The target is a MerR family transcriptional regulator from Streptomyces.

Target sequence: MGEIDDGLTARIRGLQATQGRLRQLAAGRLAPLPAEVGAHLERLARWGFTPRWVDLQRDLWILVFATHLDRAFVLFHDQAETTADPELRQLYLDYDHAYDLDADDSRIDDLARRIGGATRERYGHDVLPALDTGSQIPSLIQGTVNTSSPAWQRLDTLIRAHLGA

Starting binder: SPPPSSEFAYAFAASPGNGGRWALIGEYLQDPDADIEKFLAVIEELVAISGDEEAGIEVLEARLERTKNPEHRRELRELIAELEEEAERKR

Structure prediction before any mutation:
């Protein structure tokens, strides 16, 4: 049992090492994350978030801290506050675990409504959304945001619709 | 304390996968004053995450069209060539 799993693991590691070389080249020019962000990522794992989710969060924080240092801290502290709230955390967990759902699964529709409602409750109706100002978001960002999950693509679309974007 | 600006509301709601962070990164990619070395590092990381060398090349070419500094143009072309080579290896 372990020998077969070890062989597949070795092949997966080979492919990941190629991708890792590109990340190491970029990381040589990007600052390491603050210790409090690392501690937050460890808490996410303990709270039941998938390794995929934690790795995506790590990549996002590396990029945000590299490009918007002061705004990055403000965003981080708000995110840490929302994930510390068990009700809001559950919405993030449900989003993470929806990754493999069929795109037409009705749980996606329900989750999108719940997230839209929680957003309006927390931030009010007048804080949404300034990002529809006609800026052209590069296709590179769009492909990265959805990470090849049809369920996440549909969730993003539905949540934006619930918030009037 | 009062809720933060609309960018924080967008970060929570549009993306439990972090739409506000992606929007800030997208804003950075279009910033004509972005430092060239950091800009290149950010592109390399985004391509590594997405696996999409051609989308990275599109962003680099857009910056190249707006760039007059000869050294910066050389650096942009070097990364474009590197990404083209990576894309070729995947075929």
């Amino acid at each position: 049992m372990g020998e077969i799993d070890d062989g597949l693991t070795a092949r997966i590691r080979g492919l990941q090492a190629t991708q890792g070389r590109l990340r190491q080249l970029a990381a040589g020019r990007l600052a390491p994350l603050p210790a409090e962000v690392g501690a937050h990522l460890e808490r996410l794992a303990r709270w039941g978030f998938t390794p995929r989710w934690v790795d995506l969060q790590r990549d996002l924080w590396i990029l945000v801290f590299a490009t918007h240092l002061d705004r990055a801290f403000v965003l981080f502290h708000d995110q840490a506050e929302t994930t510390a709230d068990p009700e809001l955390r559950q919405l993030y967990l449900d989003y993470d675990h929806a990754y493999d759902l069929d795109a037409d699964d009705s749980r996606i529709d329900d989750l999108a409504r719940r997230i839209g409602g929680a957003t309006r409750e927390r931030y009010g109706h007048d804080v949404l959304p300034a990002l529809d100002t006609g800026s052209q978001i590069p296709s590179l960002i769009q492909g990265t945001v959805n990470t090849s999950s049809p369920a996440w693509q549909r969730l993003d679309t539905l949540i934006r619709a619930h918030l009037g974007a | 304390s009062p809720p933060p600006s609309s960018e924080f509301a967008y970060a929570f709601a549009a993306s439990p996968g972090n739409g506000g962070r992606w929007a800030l990164i997208g804003e950075y990619l279009q910033d004509p004053d972005a430092d060239i070395e950091k800009f290149l590092a950010v592109i390399e990381e985004l391509v590594a995450i997405s696996g999409d060398e051609e989308a990275g090349i599109e962003v680099l070419e857009a910056r190249l069209e707006r760039t007059k500094n000869p050294e910066h143009r050389r650096e942009l072309r070097e990364l474009i060539a590197e990404l083209e080579e990576e894309a070729e290896r995947k075929r």

All structures and substitution effects here come from computational prediction rather than measurement.

A41Q+V42T probably leaves the binder holding the target much less tightly than the starting design, our first reference. In the binder's third helix, A41 packs against target R29 and L30, and V42 against target L63. The variant has no reliable pose, but polar groups plausibly suit this leucine patch poorly.

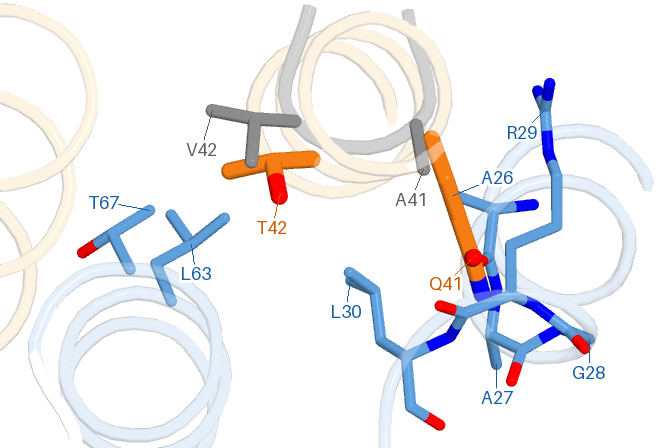
A41Q+V42T overlaid on the earlier pose near target R29, L30 and L63, with old side chains gray, new ones orange and target residues blue. In every panel, a dashed line is a polar contact in that particular model; some don't hold up in repeat predictions, and the text doesn't count them.

E37K+L46R, compared with the reference, is predicted to reduce affinity sharply. Binder E37 only grazes target R29, whereas binder L46 sits against target L63, L140 and I141. No dependable pose emerges, though I suspect the cost of burying arginine among those hydrocarbons.

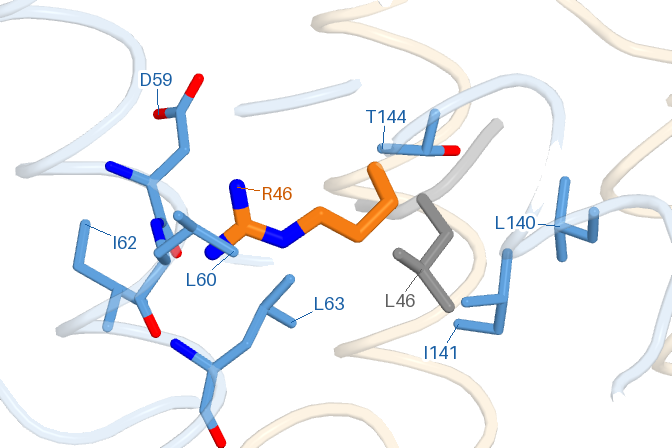
L46R overlaid on the earlier pose near target L63, L140 and I141.

In the P4R+P16F variant, the binder's predicted hold is stronger. Both positions are in loops. R4 gives up proline's packing on target D78 and Y123, while position 16 moves from target W53, Y92 and Y95 to L91, Y92, I115 and A118. The ring's reach into this hydrophobic pocket may explain the gain, although neither substitution is tested alone. This becomes the reference.

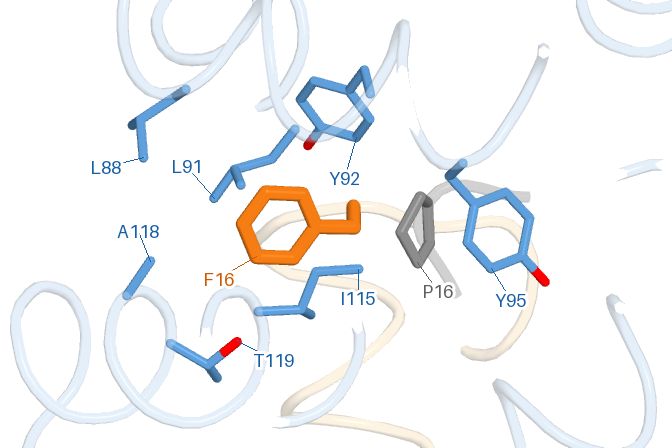
P16F with target L91, Y92, I115 and A118.

F8E+E45V likely tightens binding further. In the first helix, F8 barely reaches target R160, while E8 packs on target V74. In the third, E45 pairs with target R23 but also lies near the negative D59. Valine drops both interactions, keeps target L63 and adds A26, so relief of repulsion and nonpolar packing may contribute. Both substitutions carry forward into the new reference.

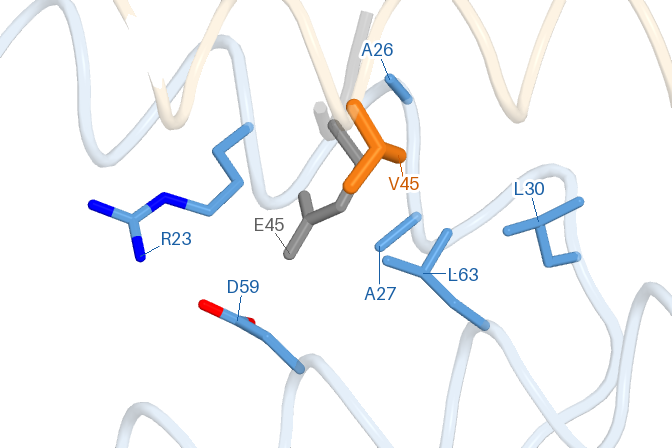
E45V with target R23, A26, D59 and L63.

P3L+N18D is predicted to lower affinity. Neither residue at position 3 makes a lasting contact. The binder's loop residue N18 packs on target W53 and L60 and hydrogen-bonds to Q57, whereas D18 lies against target V145 instead. Aspartate lacks the amide's hydrogen-bond donor, which may matter here.

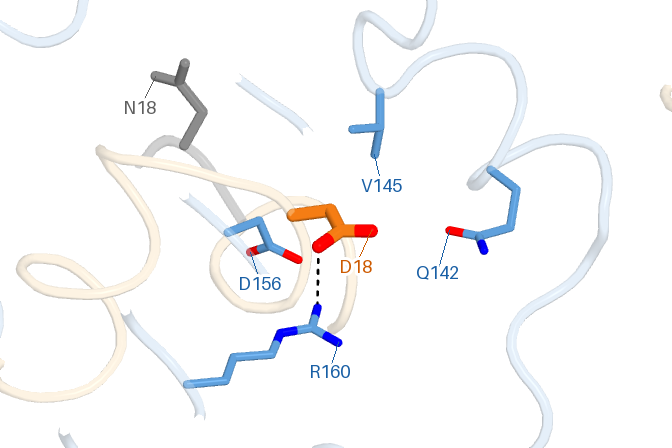
N18D near target Q142 and V145, with the old binder overlaid on the new pose.

With E27I+G56E, the modelled hold is far weaker. Binder E27 only brushes target H68 and R71, and I27 meets target T133. Binder G56 skims target L140, while E56 finds no stable partner. The pose shifts, and binder I25 and L29 both lose target I141. Perhaps glutamate cannot fit where glycine does.

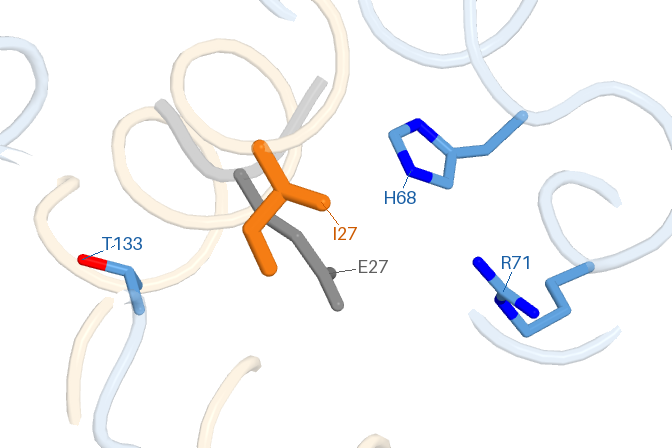
E27I with target H68, R71 and T133.

E8N+F12A probably leaves binding just as tight, so the reference stays. N8 loses the contact with target V74, while A12 still touches target Y123. Neither original side chain in this first helix seems essential.

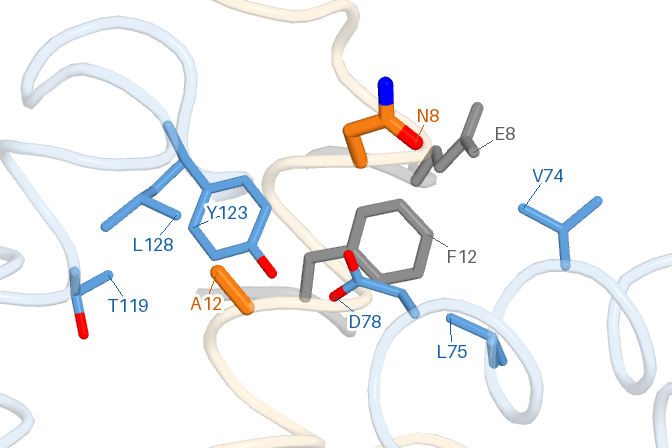
F12A and E8N near target V74 and Y123.

S1E+E58H is expected to reduce affinity. The binder's first residue has no consistent contact either way. In its fourth helix, E58 hydrogen-bonds to target S139, and histidine does not replace that bond, which is the likelier cause.

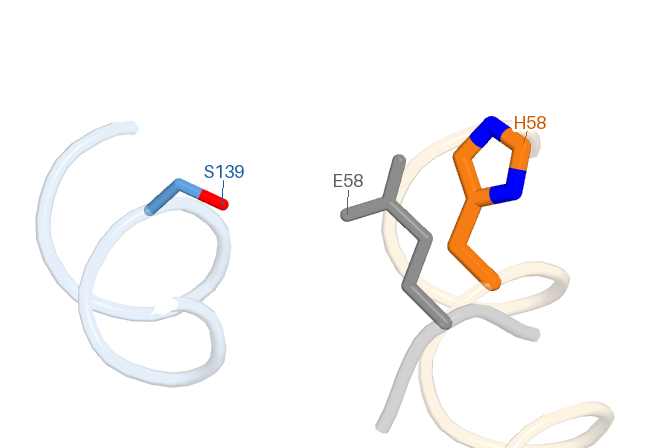
E58H beside target S139.

In the A14G+I43F variant, the predicted grip is weaker. Position 14 stays clear of the target. F43 packs on target L140, which I43 only grazes, but binder K38 loses its packing on target A66. The ring may displace the third helix, or glycine may destabilize the first.

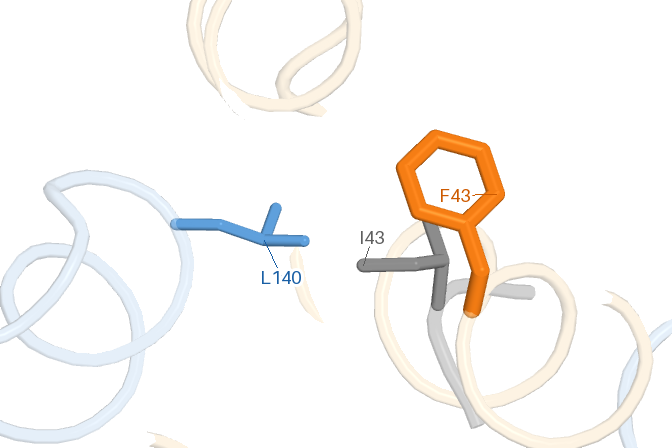
I43F beside target L140.

I25V+V42W probably loosens binding greatly. I25, in the binder's second helix, packs on target L63, V64 and I141, and binder V42 on target L63 and T67. Without a trustworthy pose, I can only infer that valine leaves a gap, tryptophan crowds the site, or both.

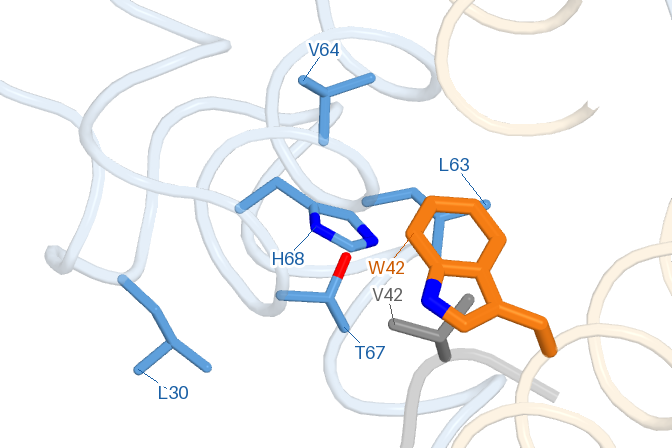
V42W near target L63, V64 and T67.

E7L+F12Y is predicted to preserve affinity, and the reference is kept. L7 loses the salt bridge to target R71, and Y12 no longer rests on target Y123. Both first-helix contacts look dispensable, though extra packing of binder F16 on target A118 could compensate.

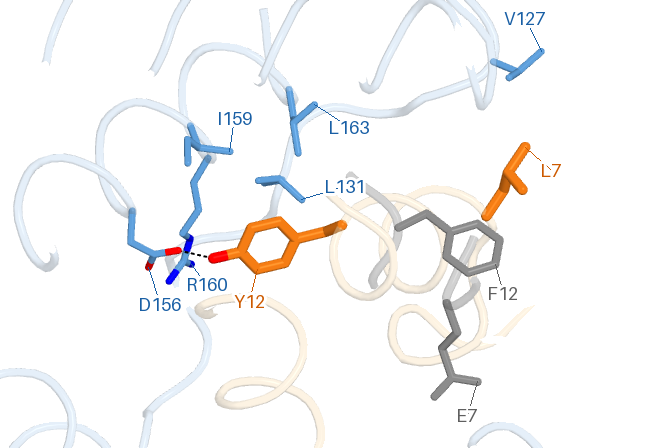
F12Y and E7L near target V127, L131 and R160, with the old binder overlaid on the new pose.

With Y10V+I49D, the computed hold is weaker. V10 loses tyrosine's packing on target L131. I49, in the third helix, packs on target D59 and T144, whereas D49 pairs with target R23 but puts a negative charge beside D59. Repulsion and lost packing could both outweigh the new salt bridge.

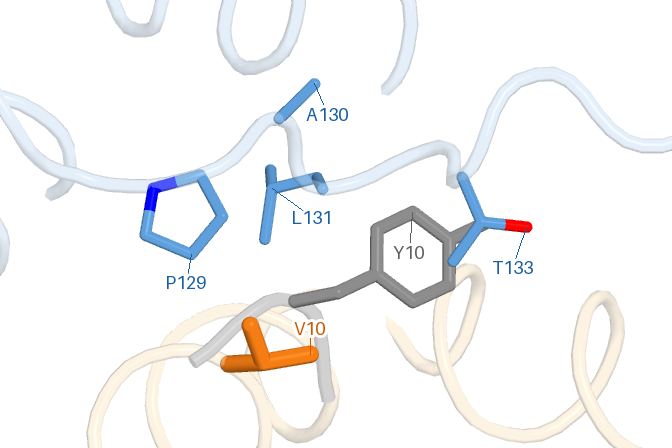
Y10V near target L131.

F16W+L29E likely leaves the binder much more loosely bound. W16 keeps target Y92 and I115, adds L91, Y95 and I159, and hydrogen-bonds to T119. In the second helix, L29 packs on target P138 and I141, while E29 instead hydrogen-bonds to target S135 and the backbone of Q136 and I137. Binder W22 also loses target T144 and V145, and binder I25 loses V64. The new polar bonds apparently cannot repay that lost packing.

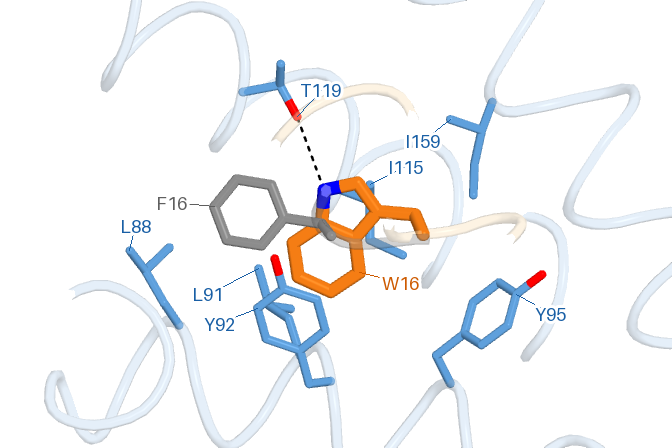
F16W with target L91, Y92, Y95, I115, T119 and I159.

Y10F+I49K should leave affinity about the same, by prediction, and is not adopted. F10 still packs on target L131, so the hydroxyl seems unnecessary. K49 keeps contact with target D59 and T144 and adds a salt bridge to D59. Its long, positive side chain appears to suit this spot better than aspartate, without any clear gain over isoleucine.

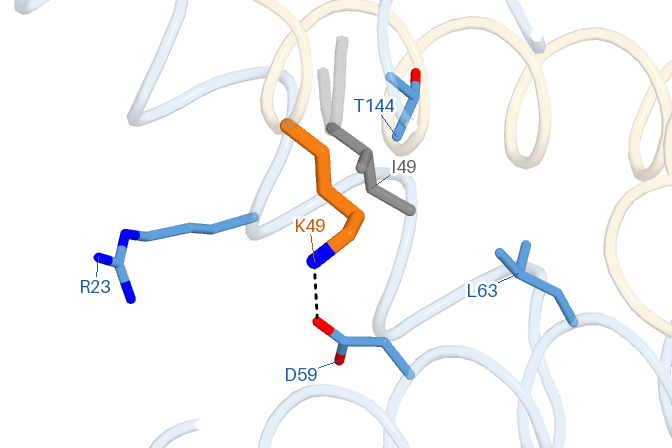
I49K with target R23, D59 and T144.

In the N18D+G26R variant, the modelled hold is weaker. D18 again loses target W53, Q57 and L60. In the second helix, G26 skims target P138 and I141, while R26 packs on I137 and P138 and pairs with D132, though binder Q30 loses P138. Two setbacks containing N18D suggest that asparagine matters, but neither isolates it.

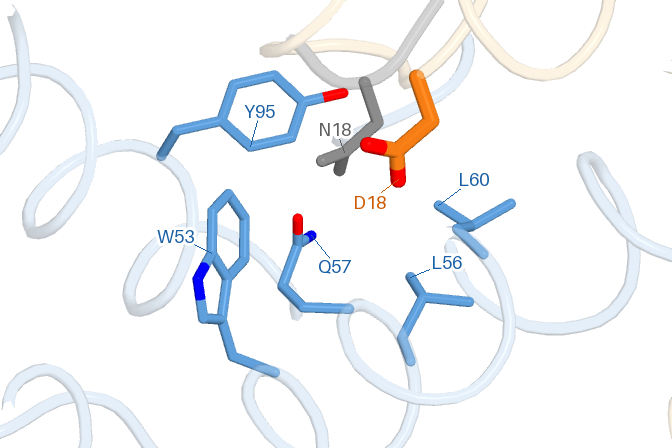
N18D near target W53, Q57 and L60.

F16W+A41L probably binds as tightly as the reference, which stays. W16 contacts target Y92 and I115 just as phenylalanine does, and L41 keeps alanine's partners, target R29 and L30. Since tryptophan is tolerated here, L29E looks like the main problem in F16W+L29E.

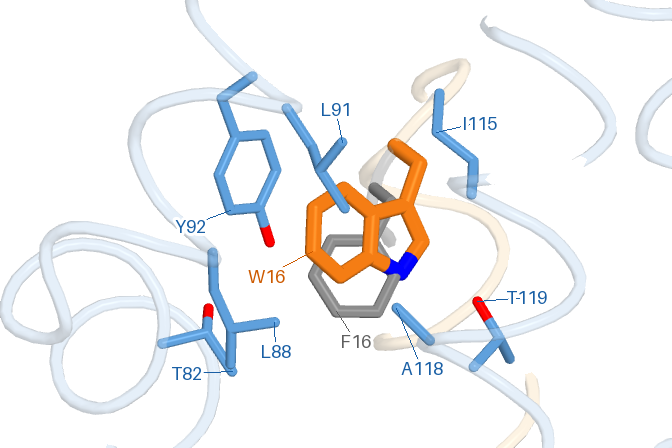
F16W with target Y92 and I115.

F12E+Y28F is predicted to reduce affinity. F28, in the second helix, retains tyrosine's packing on target T67, but E12 loses target Y123. The pose shifts, separating binder Y10 from target L131 and binder K38 from target A66. Position 12 accepts alanine and tyrosine in other variants, so the charge is suspect, though the missing hydroxyl at 28 could contribute.

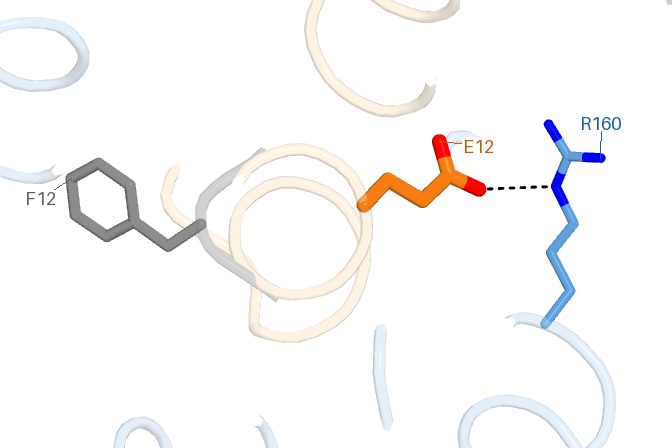
F12E near target R160, with the old binder overlaid on the new pose.

With A11P+F12Y, the predicted hold is essentially unchanged, and the reference stands. Like alanine, P11 only brushes the target, near L75. Y12 keeps target Y123, adds a backbone hydrogen bond to it, and reaches V74, L75 and D78. The contacts don't explain why this brings no gain.

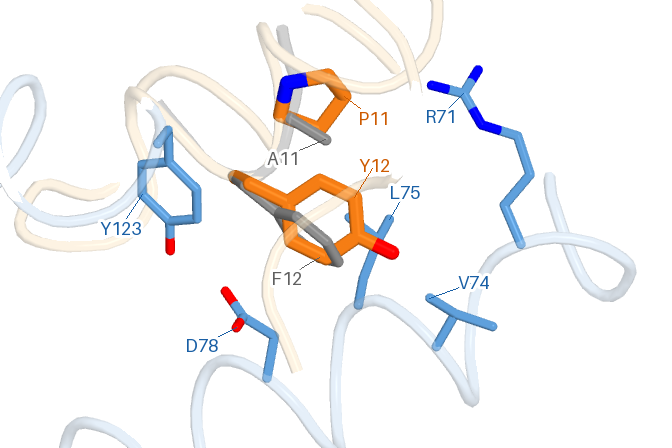
F12Y and A11P with target R71, V74, L75, D78 and Y123.

The best design overall is P4R+F8E+P16F+E45V, which has a confidently modelled interface and is predicted to bind far more tightly than the start.

Final binder: SPPRSSEEAYAFAASFGNGGRWALIGEYLQDPDADIEKFLAVIEVLVAISGDEEAGIEVLEARLERTKNPEHRRELRELIAELEEEAERKR

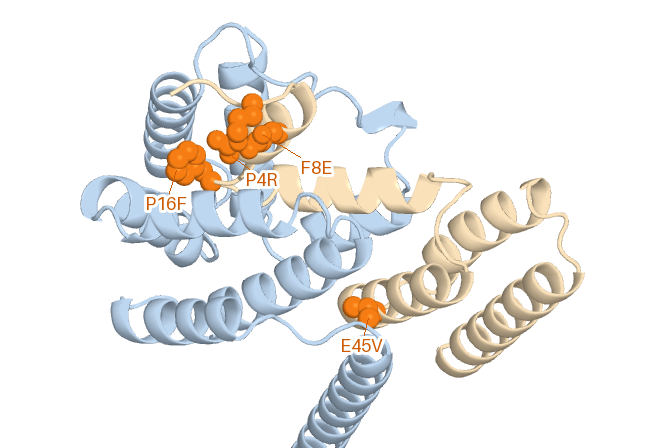
The final complex, with the target pale blue, the binder pale orange and side chains that differ from the start as orange spheres.

The predictions favor a binder whose second and third helices cover the target's hydrophobic surface around L60, L63, V64, L140 and I141. That means keeping binder W22 and well-fitting aliphatic residues at 25, 29, 42, 45 and 46, with alanine or leucine at 41. Binder position 16 favors an aromatic ring against target Y92 and I115, and position 49 takes isoleucine or lysine beside target D59.

Among the binder's polar contacts, the models support keeping N18 for target Q57 and E58 for target S139. R21, never varied, also hydrogen-bonds to target Q57 and Q79. The first helix is more forgiving, although a ring at 10 and an uncharged residue at 12 look safest.

Since every variant changes two residues, the cautions are inferences. The predictions argue against charged or polar groups in the hydrophobic center, acids beside target D59, and added bulk at binder positions 42, 43 and 56. New hydrogen bonds and salt bridges are not predicted to help when they come at the cost of existing packing.